The target was an MPN domain-containing protein from a Clostridiales bacterium, possibly a single domain of the full protein.

Target sequence: MKMIINYRNKRNIDLLKMMINEENNVGVEEEILNRFGDNIAEILLHSTELELTAIKGIGPKKASQIIAFREIIRRLYEVPALENNKITSPTDVFNLVKGNLMHEEIEHFQILILDTKNKVKNIENISTGSLNSSIVHPREVFNTAIRRRAANIIAVHNHPSGDTKPSREDISITERLVKAGELVGIKLLDHIIVGNCSYLSFKEEGII

Starting nanobody (VHH), numbered sequentially along the chain: EVQLVESGGGLVQAGGSLRLSCVASGITSDIDPNAWYRQPPGNERDWVATIRDGDGYEADSVKGRFTVSRDNAKNTLYLQMNSLEPEDTATYYCWDRRNKIWGQGTLVTVSS

Predicted starting complex, target first:
Amino acid sequence: MKMIINYRNKRNIDLLKMMINEENNVGVEEEILNRFGDNIAEILLHSTELELTAIKGIGPKKASQIIAFREIIRRLYEVPALENNKITSPTDVFNLVKGNLMHEEIEHFQILILDTKNKVKNIENISTGSLNSSIVHPREVFNTAIRRRAANIIAVHNHPSGDTKPSREDISITERLVKAGELVGIKLLDHIIVGNCSYLSFKEEGII
Amino acid sequence: EVQLVESGGGLVQAGGSLRLSCVASGITSDIDPNAWYRQPPGNERDWVATIRDGDGYEADSVKGRFTVSRDNAKNTLYLQMNSLEPEDTATYYCWDRRNKIWGQGTLVTVSS
């Protein structure tokens, strides 16, 4: 009799093993857990082909399967508007960045490089780790913005907790970037905090 | 038609205090004034303070001197301004987050 599989009840490692046709391979599971822990993001998003093929039972073909699936996941979370790439609202920003930021376990601070028509030219990572004004400094942000010939920028960062409430440091950093942008001639149009399936826009909230 | 009306501005000497108020007039359903901005003479409008979910946020230039607050029963937004400096001279505007509308402004002049 054919059994109905409830995929929602499967462990992450079980689903990974199904994907590479190693469902019953305890050795592969042990090697994956030993190298990456129970961290599916580390396996799918950050592993290298060399790290994967070092696992007994994962050859070049299975490593390719994992990496190809990672690319599919990346494309599903990339905002379709990246190809249209015009920003008209904070929601457009959230949709553009959520695939890369929403599930991250540490804070990442990024800027969107905009042209004069508010089309996104590039997304640049400025800092990884807890934010403070020494690490996210106008010189770092605007060095990147100038090099990329930004007309304007939008700042984004995630809160791994899922809560979008701005910290005191988030406020202070944003205010400094607004003032520096006015002086440099590359305006900070907004700052978006990405939480758990939600966002906060400083502009929408009347904080900038 | 709904309008935001600021009051409490005026001329004050450096070191003095003022309290600004912002209240909605007209048909007021769903009005949520929550932020203060200011426009110094000849300059762009700058953020001053915002209240969100009971938490007050103030720009670094006014932190410790200005306090934003809200009386939900009166639907009134306040800005308490202490230790005023000549650099605080500006037209002060309140802003309604929900409808994205500005008040008409109230002038604050701080003399040395």

All structures here were computed, and every statement about binding is a prediction drawn from a modelled interface rather than a measurement.

## Mutant 1: P33I

The P33I edit, in CDR1, was predicted to impair binding severely relative to the starting design. The binder's Pro33 had no lasting contact with the target, and the mutant could not be placed reliably, so contacts did not explain the drop. Proline restricts the backbone, and in this sequence it may have helped position the binder's Asn34 and Ala35, which met the target's Glu205 and Gly206. The starting design remained the running best.

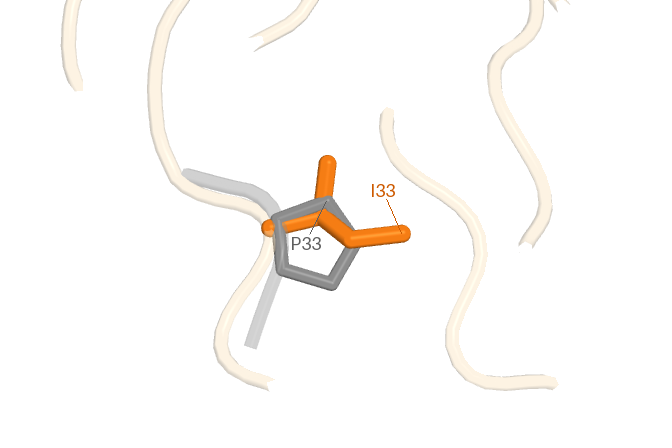
P33I is overlaid on the earlier design's pose with no target residue near enough to draw; close-ups show the old side chain in gray, the new one in orange and target residues in blue. Dashes in these pictures mark polar contacts in a single prediction; the text counts only contacts that most of the models share.

## Mutant 2: D30N

With D30N, also in CDR1, predicted binding was essentially unchanged. The edit removed a negative charge while preserving the side chain's size. Neither aspartate nor asparagine engaged the target consistently, which suggested that this charge mattered little to the interface. The edit was not kept.

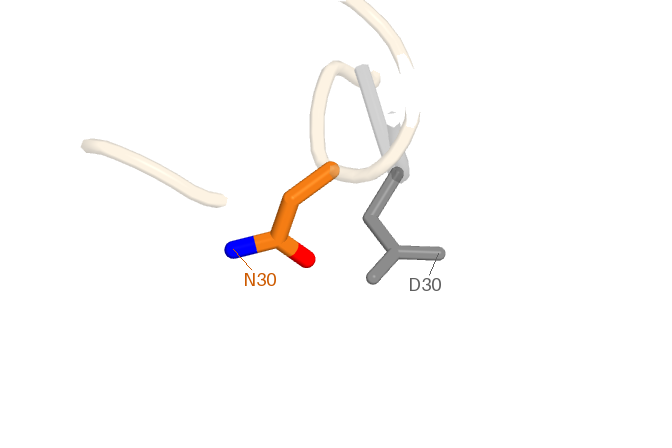
Close-up of D30N, with no target residue within drawing range.

## Mutant 3: S29F

The S29F mutant was a far poorer predicted binder than the running best. The binder's Ser29, in CDR1, had made no regular contact with the target, and no dependable complex emerged with phenylalanine in its place. A large hydrophobic ring might have altered the loop's shape, but the contacts offered no explanation. The edit was dropped.

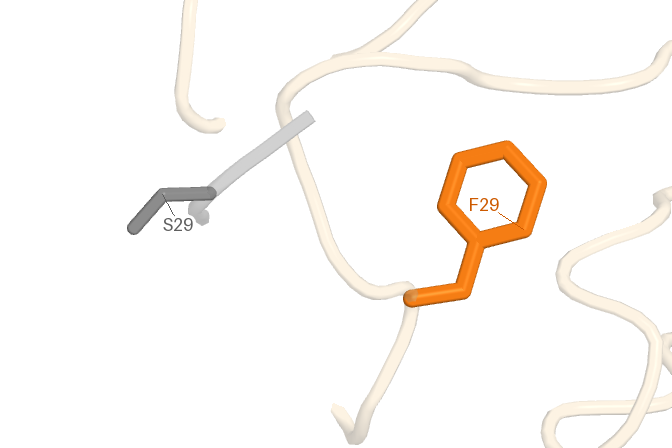
S29F overlaid on the earlier design's pose, with no target residue close enough to show.

## Mutant 4: W95R

W95R, in CDR3, was predicted to destabilize the complex greatly. The binder's Trp95 had rested against the target's Gly206, near the C-terminus, whereas the arginine mutant had no trustworthy binding geometry. Glycine has no side chain and leaves its backbone open to a broad, flat ring. A flexible, charged arginine was probably a poor substitute for that surface, even with target glutamates nearby. Trp95 stayed.

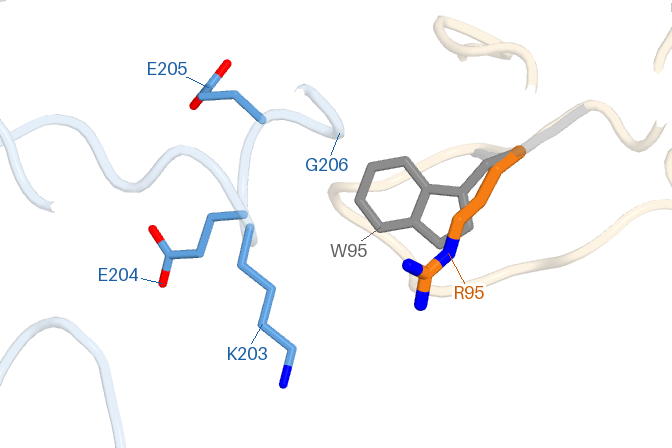
W95R on the earlier design's pose, with the target's Lys203, Glu204, Glu205 and Gly206.

## Mutant 5: P33I and R52L

Combining P33I in CDR1 with R52L in CDR2 gave a better predicted binder. The binder's Arg52 had lain against the target's Leu200 and Glu205 and formed a salt bridge with the latter. Leu52 instead touched the target's Pro166 and Ile207, while Ile33, like the proline before it, had no persistent contact. Elsewhere, the binder's Tyr57 came against the target's Arg168, its Lys63 lost a like-charge encounter with that arginine, and its Thr50 lost contact with the target's Ile207.

Leucine plausibly suited the nonpolar patch well enough to offset the lost salt bridge. However, R52L was never tested alone, and the poor prediction for P33I by itself suggested that its effect depended on context. Both edits were carried forward in the new running best.

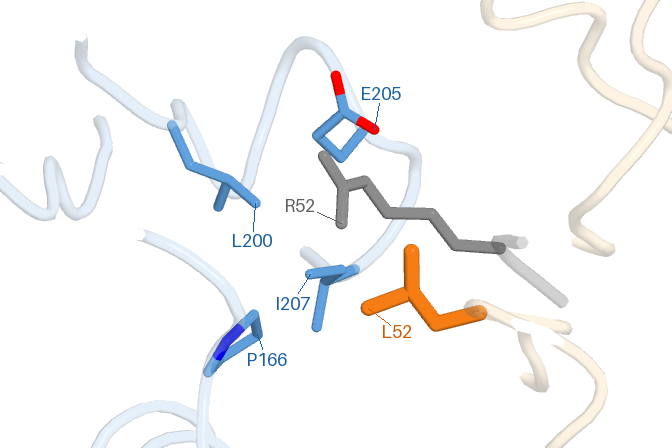
Close-up of R52L with the target's Pro166, Leu200, Glu205 and Ile207.

## Mutant 6: T50Q and A59Y

The CDR2 pair T50Q and A59Y was expected to make a much weaker binder. The binder's Thr50 had sat against the target's Gly206 and hydrogen-bonded to its backbone, while Ala59 only grazed the target's Glu175. The mutant's placement was too uncertain to assign new contacts. Both side chains grew, so crowding was a possible cause, and glutamine may have been too long to reproduce the threonine's hydrogen bond. Their effects could not be separated, and neither edit was kept.

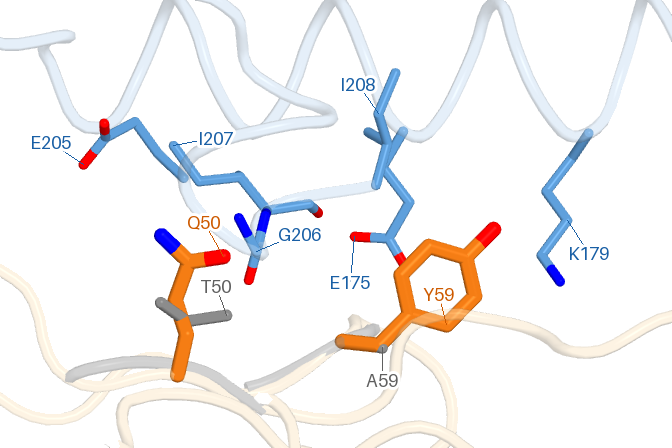
T50Q and A59Y on the earlier design's pose, with the target's Glu175, Lys179 and Glu205 through Ile208.

## Mutant 7: D30N

D30N, now made on the running best containing Ile33 and Leu52, was predicted to bind about equally well. Once again, neither side chain at this CDR1 position maintained contact with the target. The charge thus appeared dispensable in both backgrounds, and Asp30 was retained.

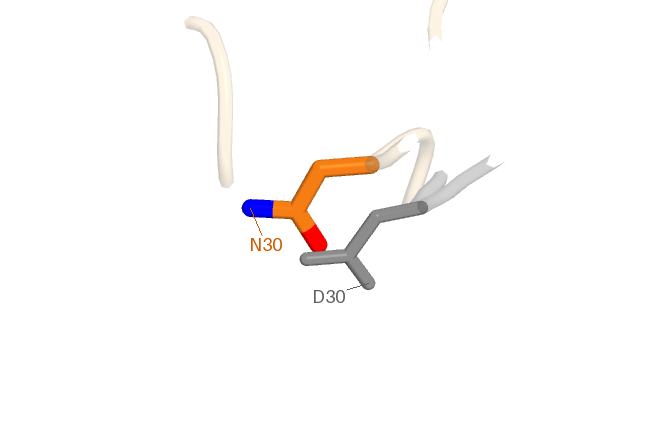
D30N in close-up, with no target residue near enough to appear.

## Mutant 8: D53E and Y57E

The mutant carrying D53E and Y57E, both in CDR2, was predicted to bind far worse. The binder's Asp53 had only brushed the target's Lys165, but Tyr57 had leaned on Arg168 and Ile171 of a target helix. No reliable complex was obtained with the glutamates. Although an acid might seem a good partner for Arg168, Y57E also put a charge where a ring had covered the hydrophobic Ile171. That was a plausible cost, though this pair alone could not establish it. Both edits were discarded.

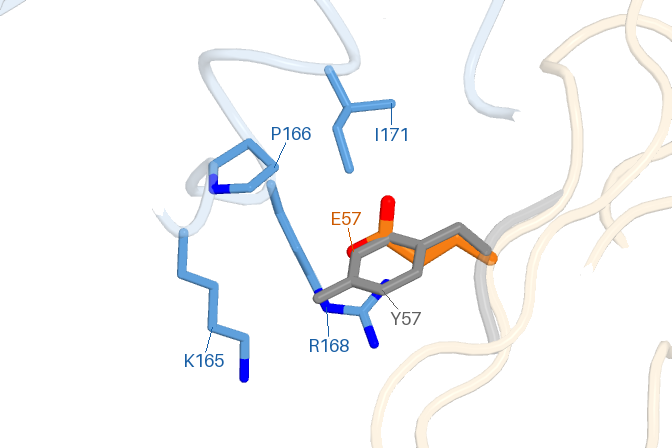
Y57E overlaid on the earlier design's pose, with the target's Lys165, Pro166, Arg168 and Ile171.

## Mutant 9: D53E

On its own, D53E left predicted binding about where it was. The longer glutamate reached the target's Lys165, lying against it and forming a salt bridge that Asp53 had not made. The new pairing may have been worth little because charges at a protein surface are already well solvated. This result also pointed to Y57E, alone or in combination, as the problem in the previous mutant. The running best did not change.

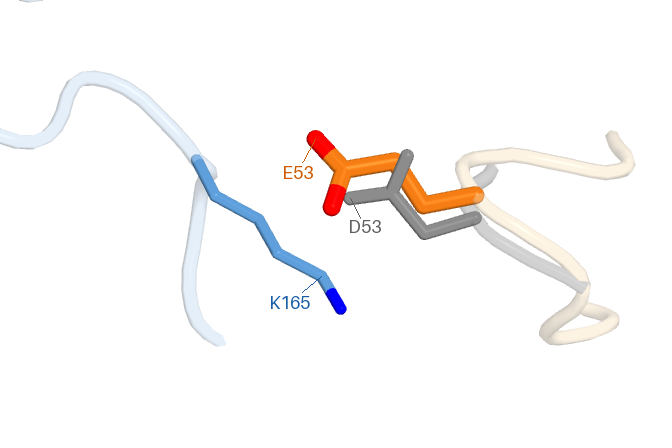
Close-up of D53E beside the target's Lys165.

## Mutant 10: G56N and Y57E

Together, G56N and Y57E were predicted to impair binding heavily. In CDR2, the binder's Gly56 had made only glancing contact with the target's Arg168, and Tyr57 had covered Arg168 and Ile171. The mutant could not be positioned with any certainty. A second large loss involving Y57E strengthened the inference that a charge was unwelcome beside Ile171, although replacing a flexible glycine could also have strained the loop. Neither edit was carried forward.

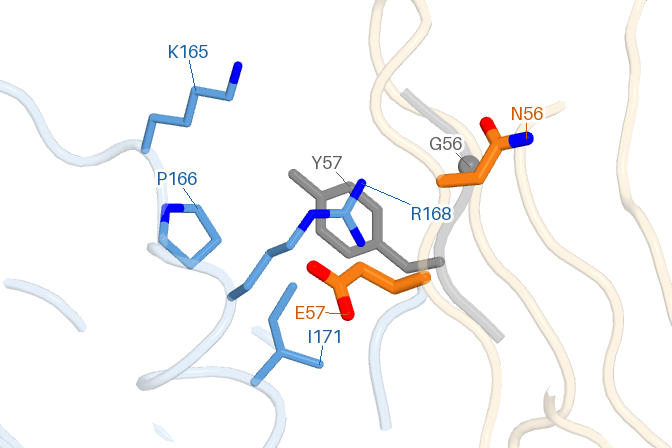
Y57E and G56N on the earlier design's pose, with the target's Lys165, Pro166, Arg168 and Ile171.

## Mutant 11: A59D and R97L

A59D in CDR2 and R97L in CDR3 produced a far poorer predicted binder. The binder's Arg97 had run alongside the target's Glu205 and formed a salt bridge with it, while Ala59 lay at the fringe of the target's Glu175. No credible arrangement was found for the mutant. Leucine could not supply the salt bridge, and aspartate would have brought a negative charge near Glu175. Either change could have been responsible, and both were dropped.

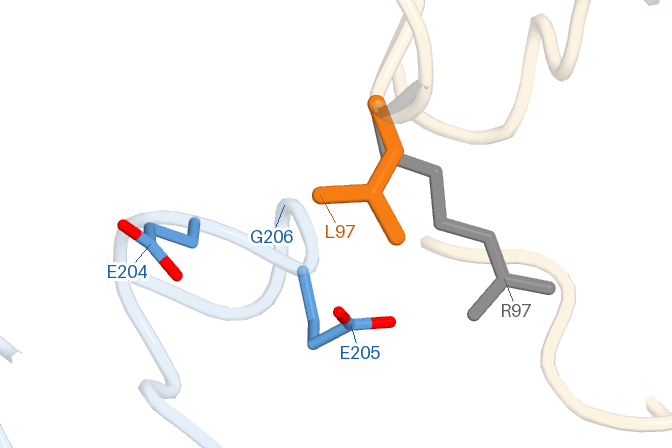
R97L overlaid on the earlier design's pose, with the target's Glu204, Glu205 and Gly206.

## Mutant 12: T50W

The single CDR2 edit T50W was predicted to destabilize the complex severely. The binder's Thr50 had fitted against the target's Gly206 with a hydrogen bond to its backbone, and the tryptophan mutant gave no convincing complex. The bulky ring removed the hydroxyl and probably could not fit the same space. Along with the mutant containing T50Q, this suggested a need for a small polar side chain here. Thr50 stayed.

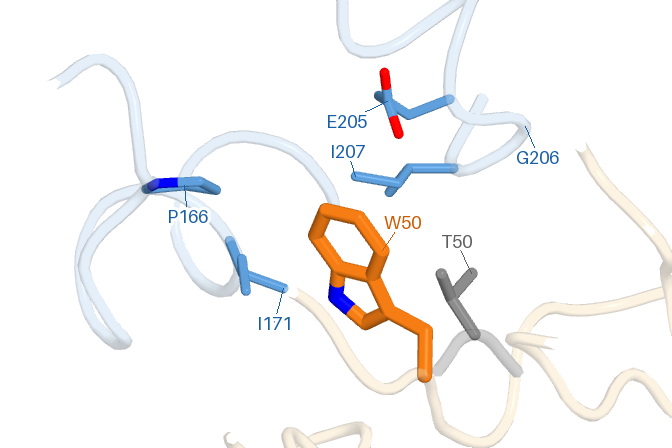
Close-up of T50W with the target's Pro166, Ile171, Glu205, Gly206 and Ile207.

## Mutant 13: N99T

N99T, in CDR3, was predicted to improve binding. Neither the binder's Asn99 nor the new threonine held a contact with the target, but the neighbouring Lys100 gained a hydrogen bond to the backbone of the target's Glu204. The effect therefore seemed indirect, perhaps because the branched threonine favored a slightly different loop shape. The mutant became the running best.

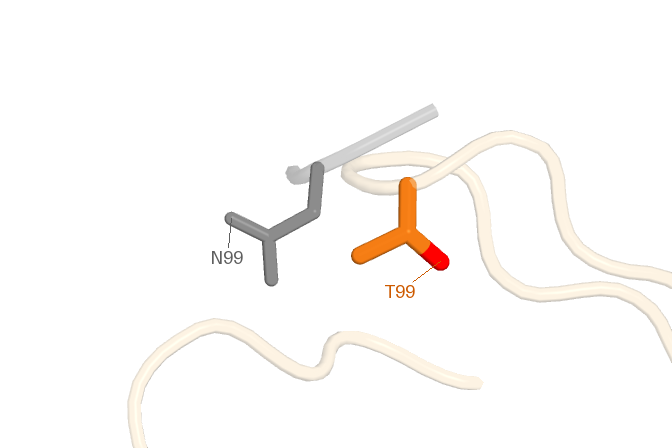
Close-up of N99T, with no target residue close enough to draw.

## Mutant 14: S29D and D53E

With S29D in CDR1 and D53E in CDR2, the mutant was expected to be neither a stronger nor a weaker binder. The binder's Asp29, like the serine, had no sustained target contact. Glu53 touched the target's Lys165 more fully than Asp53 had, but this time it formed no salt bridge and came close to the like-charged Asp163 of the target. The binder's Leu52 also lost a contact with the target's Glu205.

Position 29 thus appeared to tolerate a small acid, in contrast to phenylalanine, and the longer side chain at position 53 again brought no evident benefit. Neither edit was kept.

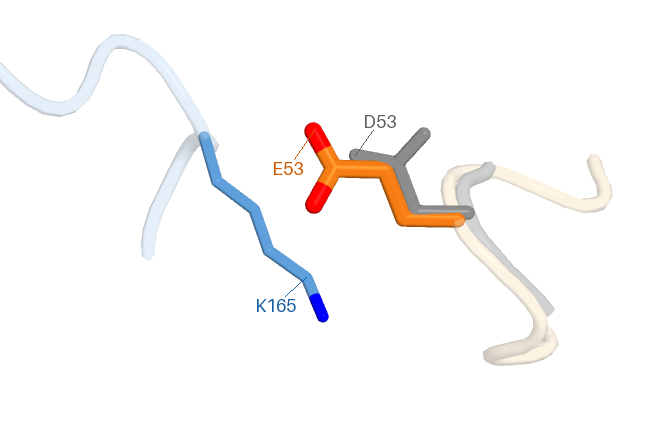
D53E in close-up with the target's Lys165.

## Mutant 15: Y57I

The CDR2 edit Y57I was expected to yield a stronger binder. The binder's Tyr57 had touched both Arg168 and Ile171 of the target, whereas Ile57 touched only Ile171. Arg168 now made a hydrogen bond with the backbone of the binder's Glu58 and a salt bridge with framework Asp60, a pairing also seen in the starting design. The hydrogen bond from the binder's Lys100 to the target's Glu204 was lost.

Isoleucine probably preserved the hydrophobic contact while leaving Arg168 more room to reach polar partners. That reading also fitted the poor predictions for both mutants containing Y57E, which offered Ile171 a charged neighbour. Y57I joined the running best.

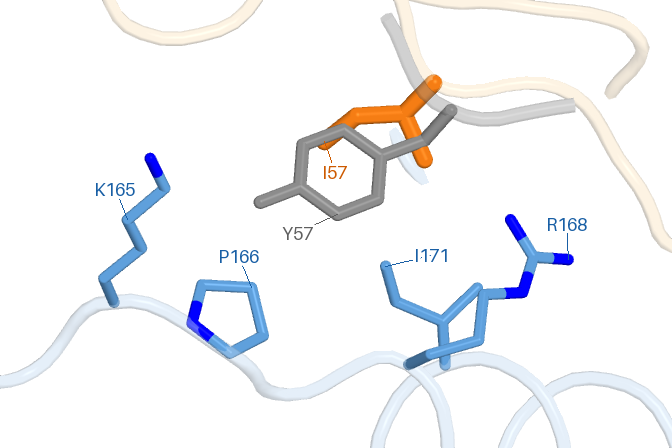
Close-up of Y57I with the target's Lys165, Pro166, Arg168 and Ile171.

## Mutant 16: E58R

With E58R, in CDR2, the nanobody was predicted to bind worse. The backbone of the binder's Glu58 had hydrogen-bonded to the target's Arg168, but Arg58 made no lasting contact. The binder's Asp60 lost its salt bridge with Arg168 and its close fit against the target's Glu175, and Trp47 lost contact with the target's Ile208. New contacts from the binder's Leu52 and Ile57 to the target's Leu200 and Ile207, respectively, apparently did not compensate.

Since the original hydrogen bond used the backbone, the charge reversal probably acted indirectly, perhaps by repelling Arg168 and shifting the interface. The edit was not kept.

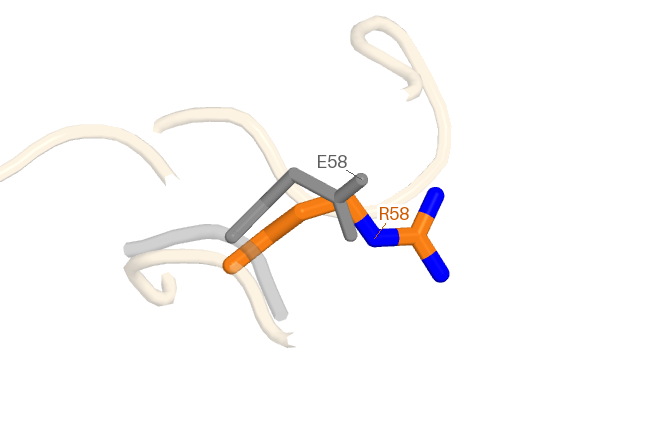
Close-up of E58R, with no target residue in drawing range.

## The final design

The best design overall was mutant 15, carrying P33I, R52L, Y57I and N99T. It was a far better predicted binder than the starting nanobody, and its interface was modelled with confidence.

Final sequence: EVQLVESGGGLVQAGGSLRLSCVASGITSDIDINAWYRQPPGNERDWVATILDGDGIEADSVKGRFTVSRDNAKNTLYLQMNSLEPEDTATYYCWDRRTKIWGQGTLVTVSS

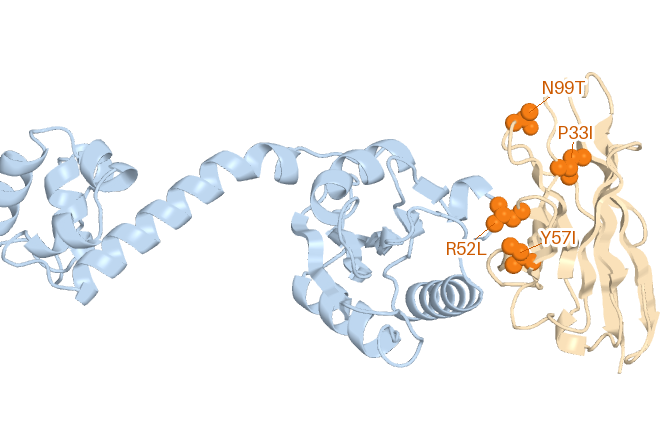
The whole final complex, with the target in pale blue, the binder in pale orange and the side chains that differ from the start as orange spheres.

## What the predictions favored

The modelled interface centred on the target's C-terminal stretch, Glu205 to Ile208. The binder's Asn34, Tyr37, Trp47 and Thr50 hydrogen-bonded to its backbone, and the rings of Tyr37, Trp47 and Trp95 lay against it. The predictions favored a small polar residue at binder position 50 and an aromatic one at 95. Arg97 paired with the target's Glu205, although it was never edited alone, and the roles of Asn34, Tyr37 and Trp47 were inferred from contacts only.

Next to this stretch, the predictions favored aliphatic side chains: Ile57 against the target's Ile171, and Leu52, tested only with Ile33, against its Pro166. Acidic binder residues served the basic rim, with Asp55 at the target's Lys165 and Glu58 and Asp60 near its Arg168. Threonine was preferred to asparagine at binder position 99 despite making no direct contact.

The predictions argued against bulk at binder positions 29 and 50, arginine at 58 or 95, P33I without R52L, and probably an acid at 57. Removing the charge at position 30 or lengthening the acid at 53 made little predicted difference.